# Refining a minibinder against a hydrogenase maturation protease

The target was a hydrogenase maturation protease from Sulfolobaceae.

Target sequence: MAIKIIGMGNRLYGDDAIGSLVASCIGGLDAEANGFQALAFIEKGDIVFFIDAMIMDEEFNLFKINVEKAEETEISDPHRLSPIQVVSLAKKAGNVPKEAYILAIKPERIDWPGVSNEAIERVKKLFQKYNDFLASYGIIINIDELLKCVKEKSNTPWI

Starting binder sequence: PKKISKKMLRIFEAIKDFIKSLRGRNREASDFYESQFLQILYEVEASDGVVNAAGGEIVDFDVQAFIADLQQ

Modelled complex:
């Protein structure tokens, strides 16, 4: 059993980069734009925390994936593999995680490279709200260092 | 001829089945996911064919036959 933090997103399309950037800044696993890469990181019995941009009403949220029922796949974005779909595929491949969560950030824009100030603020609020929960799994986040790292990587997507 | 671990082969088979299952329901998603998976498979084909799967069972992997079945 391992704790896995997996960032998903495309650094070429604005706030869609947020999961990839955050994961790379906190020592997580960066699947970037290819969601099948996220699948390769998952092993049976893992506890998985996805970081992903999600179109939703809330600015941020923490969702728990029902791993047992993740076999139902709804395609909400034909150009994007979702964390729920990744878990479903992991189960079919015999690599069912023990628990899976989504640290979700609402994107403000998904256009050219670089994340919005709004998305960065939402990352701050997310980790402020869920700090104690993440700490219960041994995930310790220095929020100020995280935000600095995300801003730096957002401004230099070619690096 | 390439070699692959059985664990990685199960992952590849699951991805293929998923893509094929979408063709009748969502062609746009199926086409996109197929293109992403083909990128991975072409990288495997272009490599020296060595699968670094220490301690795992290794089997033959006919990448071209797998791609042909995926596109069928």

All structures and binding effects described here are computed predictions, not measurements.

## 1. F18P

Predicted binding after F18P was weaker, so the starting design remained the reference, the best design so far. In the binder's first helix, F18 had nestled against target F36, L81 and L89, whereas proline reached only target I75. Losing the ring probably outweighed new polar contacts elsewhere, and proline can also distort a helix.

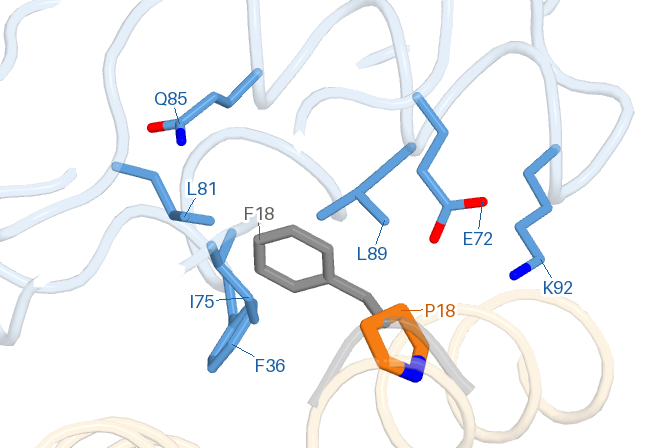
F18P near target F36, I75, L81 and L89, with the old side chain gray, the new one orange and target residues blue. Throughout, dashed lines are the polar contacts of just the one model drawn; the text counts only contacts that most of the models share.

## 2. R10I/Y33D/Q36Y

The binder bearing R10I/Y33D/Q36Y was predicted to engage the target far less tightly than the reference. Binder R10, Y33 and Q36 had hydrogen-bonded to the target backbone at A93, R80 and A33, respectively. The mutant could not be placed reliably, and no single substitution can be blamed.

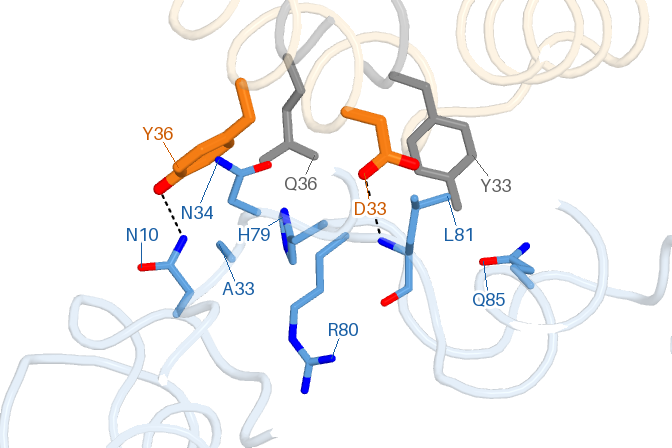
Q36Y and Y33D near target A33, N34, R80 and L81.

## 3. A14Q

The prediction for A14Q was a large loss of binding. In the binder's first helix, A14 had rested against target K92 and A93. The glutamine mutant had no dependable bound arrangement, suggesting that the helices approach too closely here for a long side chain.

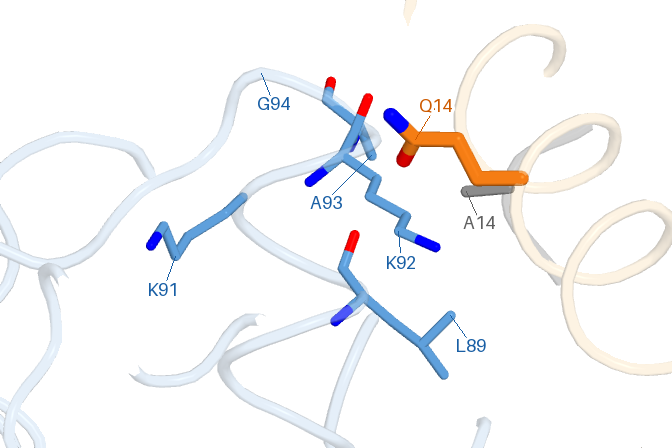
A14Q laid onto the reference pose, beside target K92 and A93.

## 4. R10F/Y33Q/F37G

In the model, R10F/Y33Q/F37G appeared to compromise binding severely, leaving the binder's position uncertain. Besides replacing binder R10, it stripped the second helix of rings that had touched target F36. Lost packing and glycine's flexibility are plausible causes, but their effects cannot be separated.

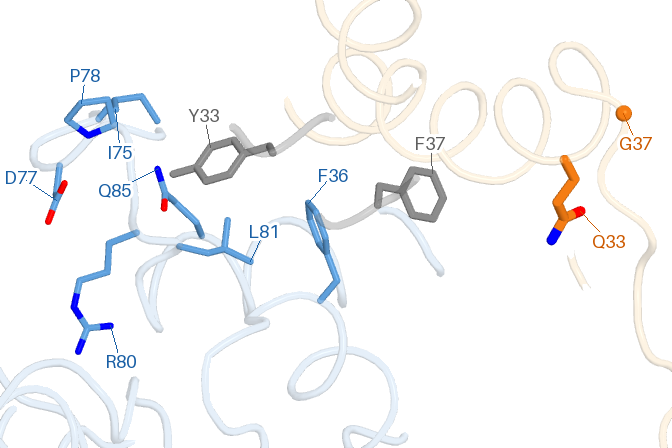
Y33Q and F37G laid onto the reference pose, near target F36, R80 and L81.

## 5. R10H

R10H was predicted to roughly preserve affinity, and was not kept. Histidine lay against target A93 instead of hydrogen-bonding to its backbone, and binder Q36 lost its backbone hydrogen bond to target N34. The arginine's bond therefore seemed dispensable.

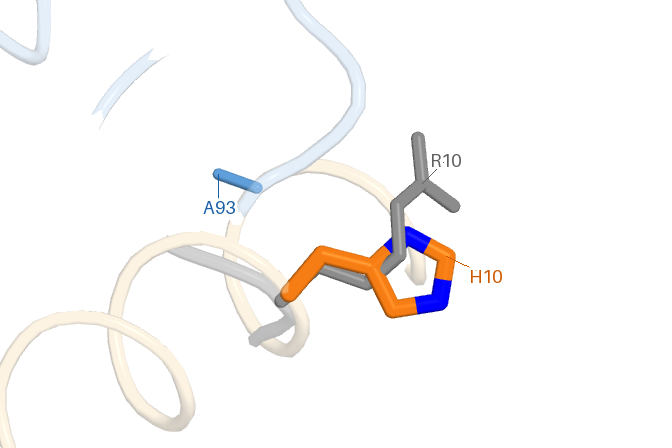
R10H beside target A93.

## 6. I19F

Versus the reference, I19F was predicted to be the weaker binder. The first-helix isoleucine had touched target F36, while the mutant gave no trustworthy complex. Both side chains are hydrophobic, so the ring's bulk or shape may have been the problem.

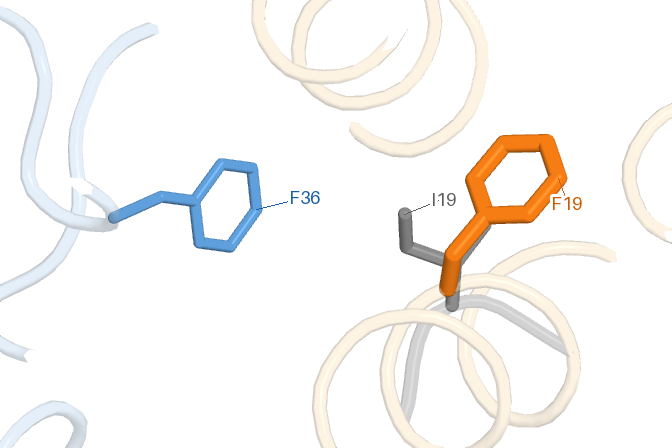
I19F beside target F36.

## 7. Y33F

Predicted binding after Y33F was stronger, and this mutant became the reference. The second-helix ring still met target F36, R80 and L81, but lost the hydroxyl that had bonded to the R80 backbone. In this largely nonpolar spot, that bond may not have repaid the cost of pulling a hydroxyl out of water.

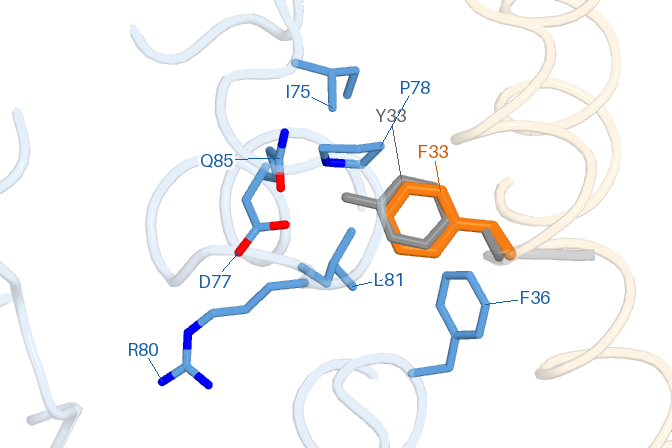
Y33F among target F36, R80 and L81.

## 8. K3R/E45L/D69E

With K3R/E45L/D69E, the binder was predicted to engage the target more tightly, and all three substitutions were carried forward. They sat in the binder's first strand, second helix and third helix, respectively, without lasting target contact before or after. Binder R10 gained packing against target A93, but the contacts do not clearly explain the improvement.

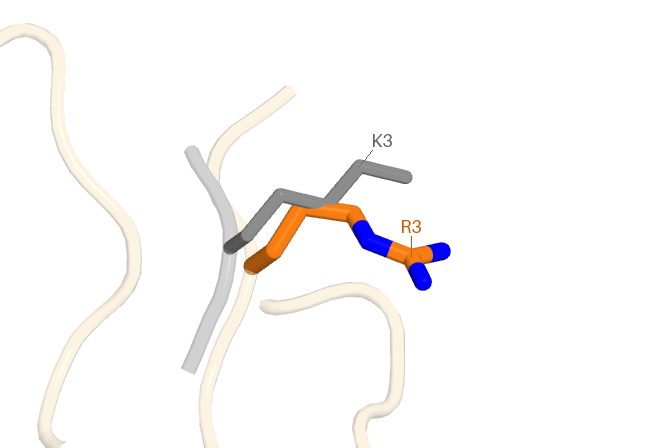
K3R, with no target residue close enough to draw.

## 9. I15L

The computed result for I15L was a loss of binding. Either side chain reached from the first helix to target F36 and L39, though binder Q36 stopped packing against target N34. Leucine has the same atoms as isoleucine but branches differently, so shape probably mattered.

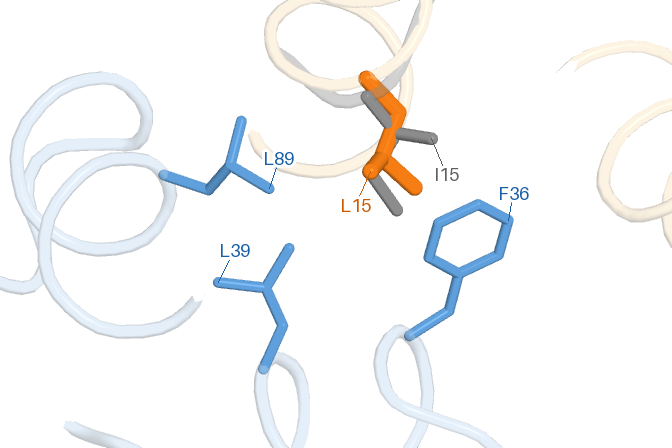
I15L near target F36, L39 and L89.

## 10. F37W

F37W appeared to weaken modelled binding greatly. Both rings leaned from the second helix onto target F36, so the contacts alone do not explain the drop. The larger indole may have fitted poorly.

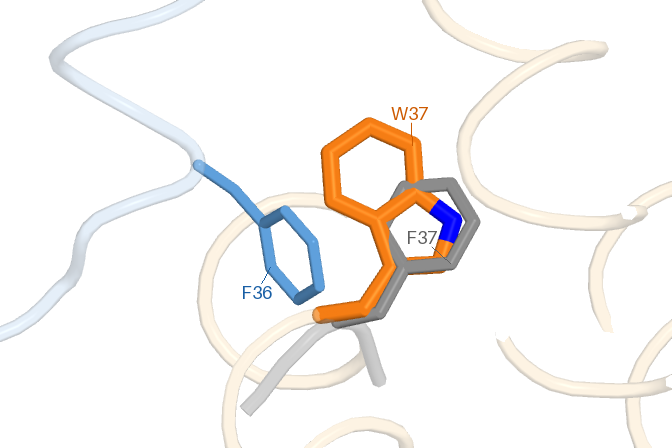
F37W beside target F36.

## 11. I11T

I11T was predicted to leave affinity about the same, and the reference stood. Threonine kept this first-helix position's contact with target L39 and added a hydrogen bond to target N95. Binder K7 picked up target I42, E43 and N95, while binder F18 lost target E72. The position seemed to tolerate polarity without profiting from it.

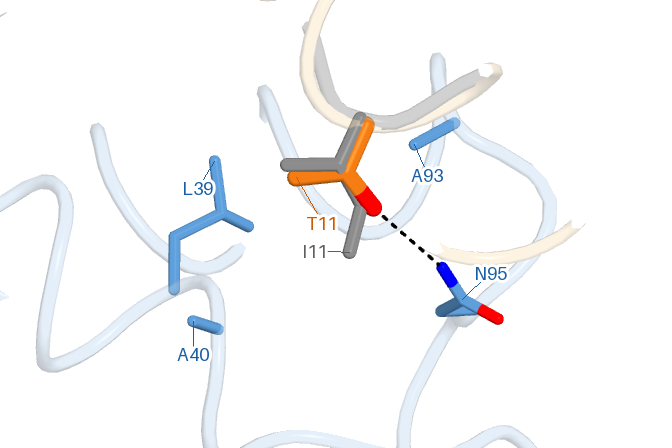
I11T near target L39 and N95.

## 12. F37Y

Against the reference, F37Y was the weaker binder in the prediction. The ring still touched target F36, but neighboring binder Q36 no longer did, and binder K7 gained target N95. Together with the tryptophan result, this suggested little room for anything larger than phenylalanine.

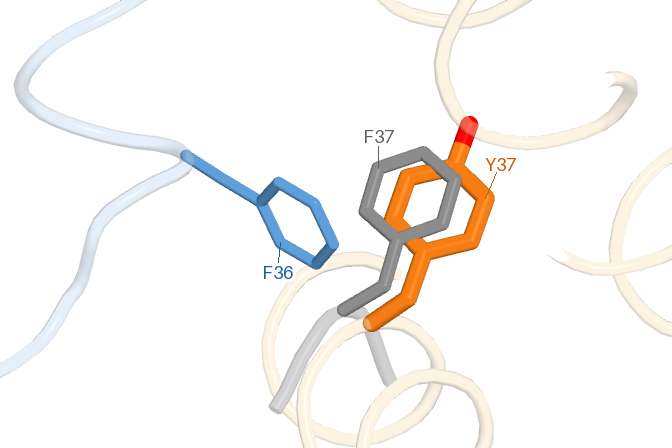
F37Y beside target F36.

## 13. I19T

Computed binding after I19T was about the same, so isoleucine stayed. Threonine only grazed target F36, while binder I11 gained contact with target A93. Given the phenylalanine result, avoiding bulk at binder position 19 seemed more important than close packing.

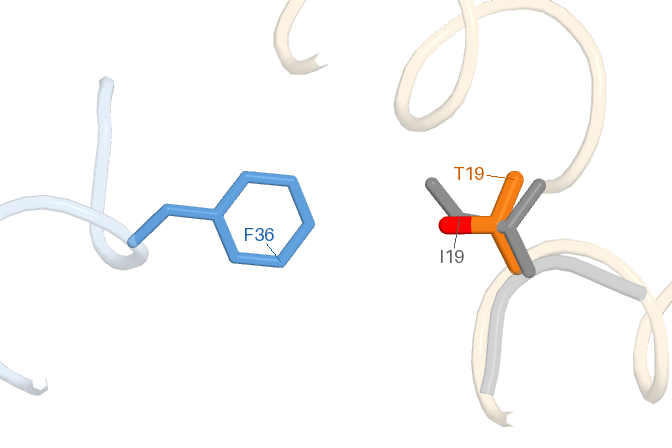
I19T beside target F36.

## 14. L22R

The binder bearing L22R was expected to hold the target less tightly than the reference. Late in the first helix, arginine kept leucine's contact with target I75, adding a salt bridge to target E72 and a hydrogen bond to the target T73 backbone. Those bonds may not have covered the cost of immobilizing and partly dehydrating a long, charged side chain.

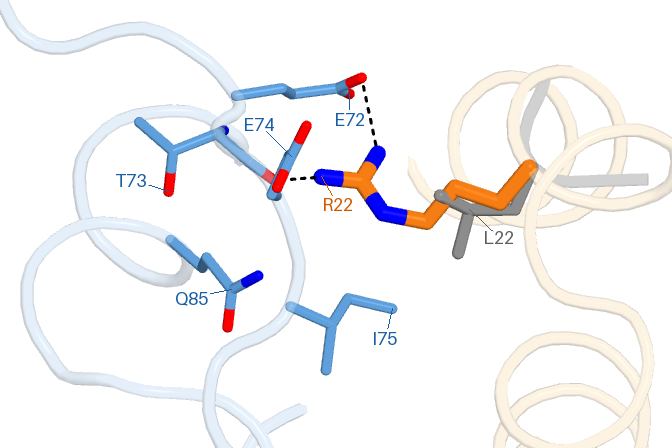
L22R near target E72, T73 and I75.

## 15. I11V/F32L/F33Y

The prediction for I11V/F32L/F33Y was a large loss of binding. Each position kept its partners, with valine adding target A93, leucine target P78 and tyrosine target I75. However, binder R10 let go of target A93, and binder E28 lost its hydrogen bond to target H79. Undoing Y33F plausibly contributed, though its share is unknown.

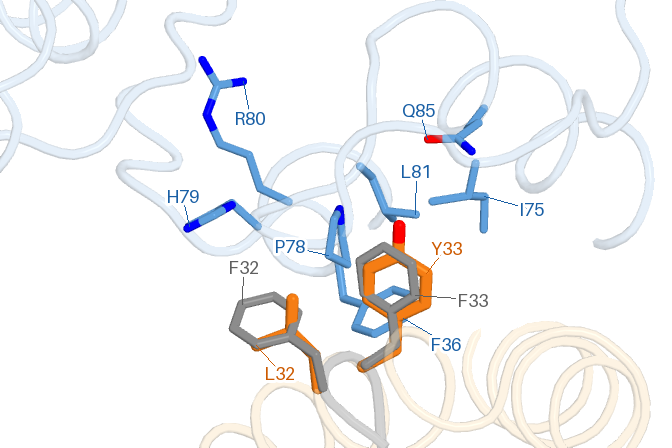
F33Y and F32L near target F36, I75, P78 and H79.

## 16. F12Y

F12Y appeared to boost modelled binding, and this mutant became the reference. Neither ring made persistent target contact from this first-helix position. Nearby, binder K7 gained a hydrogen bond to the target I42 backbone and binder M8 met target A40, so the benefit may have been indirect.

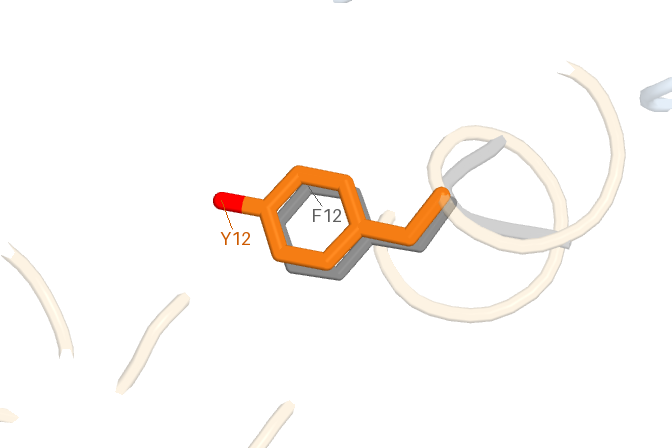
F12Y, with no target residue close enough to draw.

## 17. Q36E

Q36E was predicted to reduce affinity. The second-helix glutamine had hydrogen-bonded to the target A33 backbone and lain against target N34 and F36. Glutamate made only a hydrogen bond to target N34, and binder I19 lost target F36. A carboxylate cannot donate a hydrogen bond as an amide does, which probably contributed.

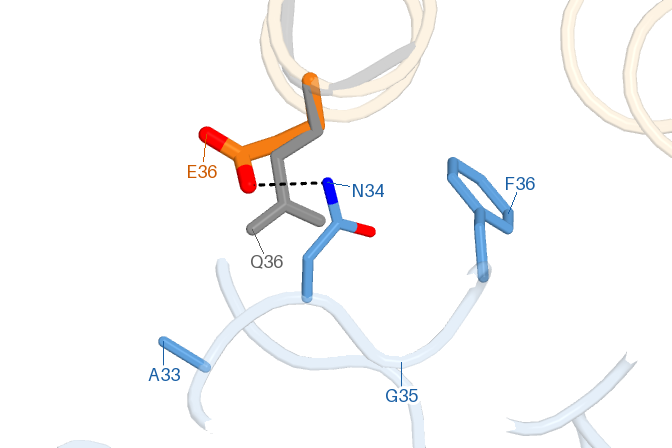
Q36E near target A33, N34 and F36.

## 18. I40T

Versus the reference, I40T was modelled as the weaker binder. The second-helix isoleucine had rested on target N34, whereas threonine made no consistent contact. Binder Q36 also lost its backbone hydrogen bond to target N34 and its packing against target F36, suggesting that isoleucine helped seat this stretch of helix.

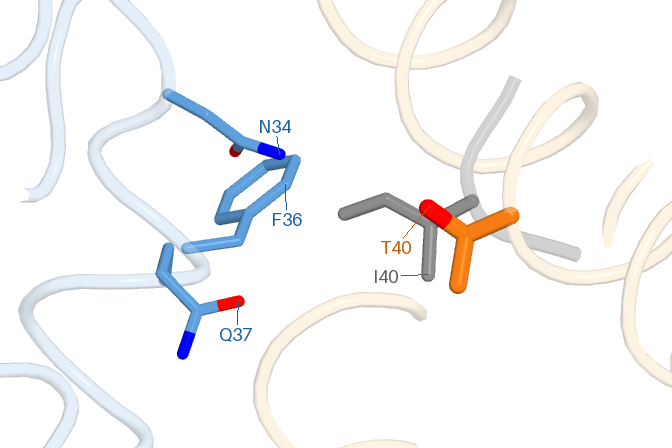
I40T near target N34, F36 and Q37.

## What this target wants from a binder

The best design combined K3R/F12Y/Y33F/E45L/D69E. It was predicted to bind far better than the start, with a confidently modelled interface.

Final binder sequence: PKRISKKMLRIYEAIKDFIKSLRGRNREASDFFESQFLQILYEVLASDGVVNAAGGEIVDFDVQAFIAELQQ

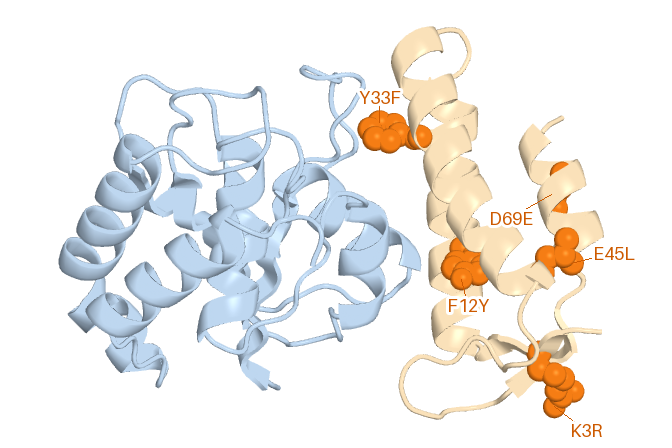
The final complex, with the target pale blue, the binder pale orange and side chains that differ from the start as orange spheres.

The predictions favor two helices presenting a closely fitted hydrophobic face to target F36 and nearby L39, L81 and L89. On the binder, that means isoleucine at 15, phenylalanine at 18, 33 and 37, and a small alanine at 14. Around this core, they favor binder L22 against target I75, and binder Q36 and I40 against target N34. Binder Y12 and the K3R/E45L/D69E set are favored despite lacking steady target contact, while histidine at 10 and threonine at 11 or 19 are individually tolerated.

They disfavor extra bulk at binder positions 14, 19 and 37, leucine at 15, proline at 18, a ring hydroxyl at 33 or 37, arginine at 22, glutamate at 36 and threonine at 40. For predicted affinity, preserving the fit was a better guide than adding polar contacts.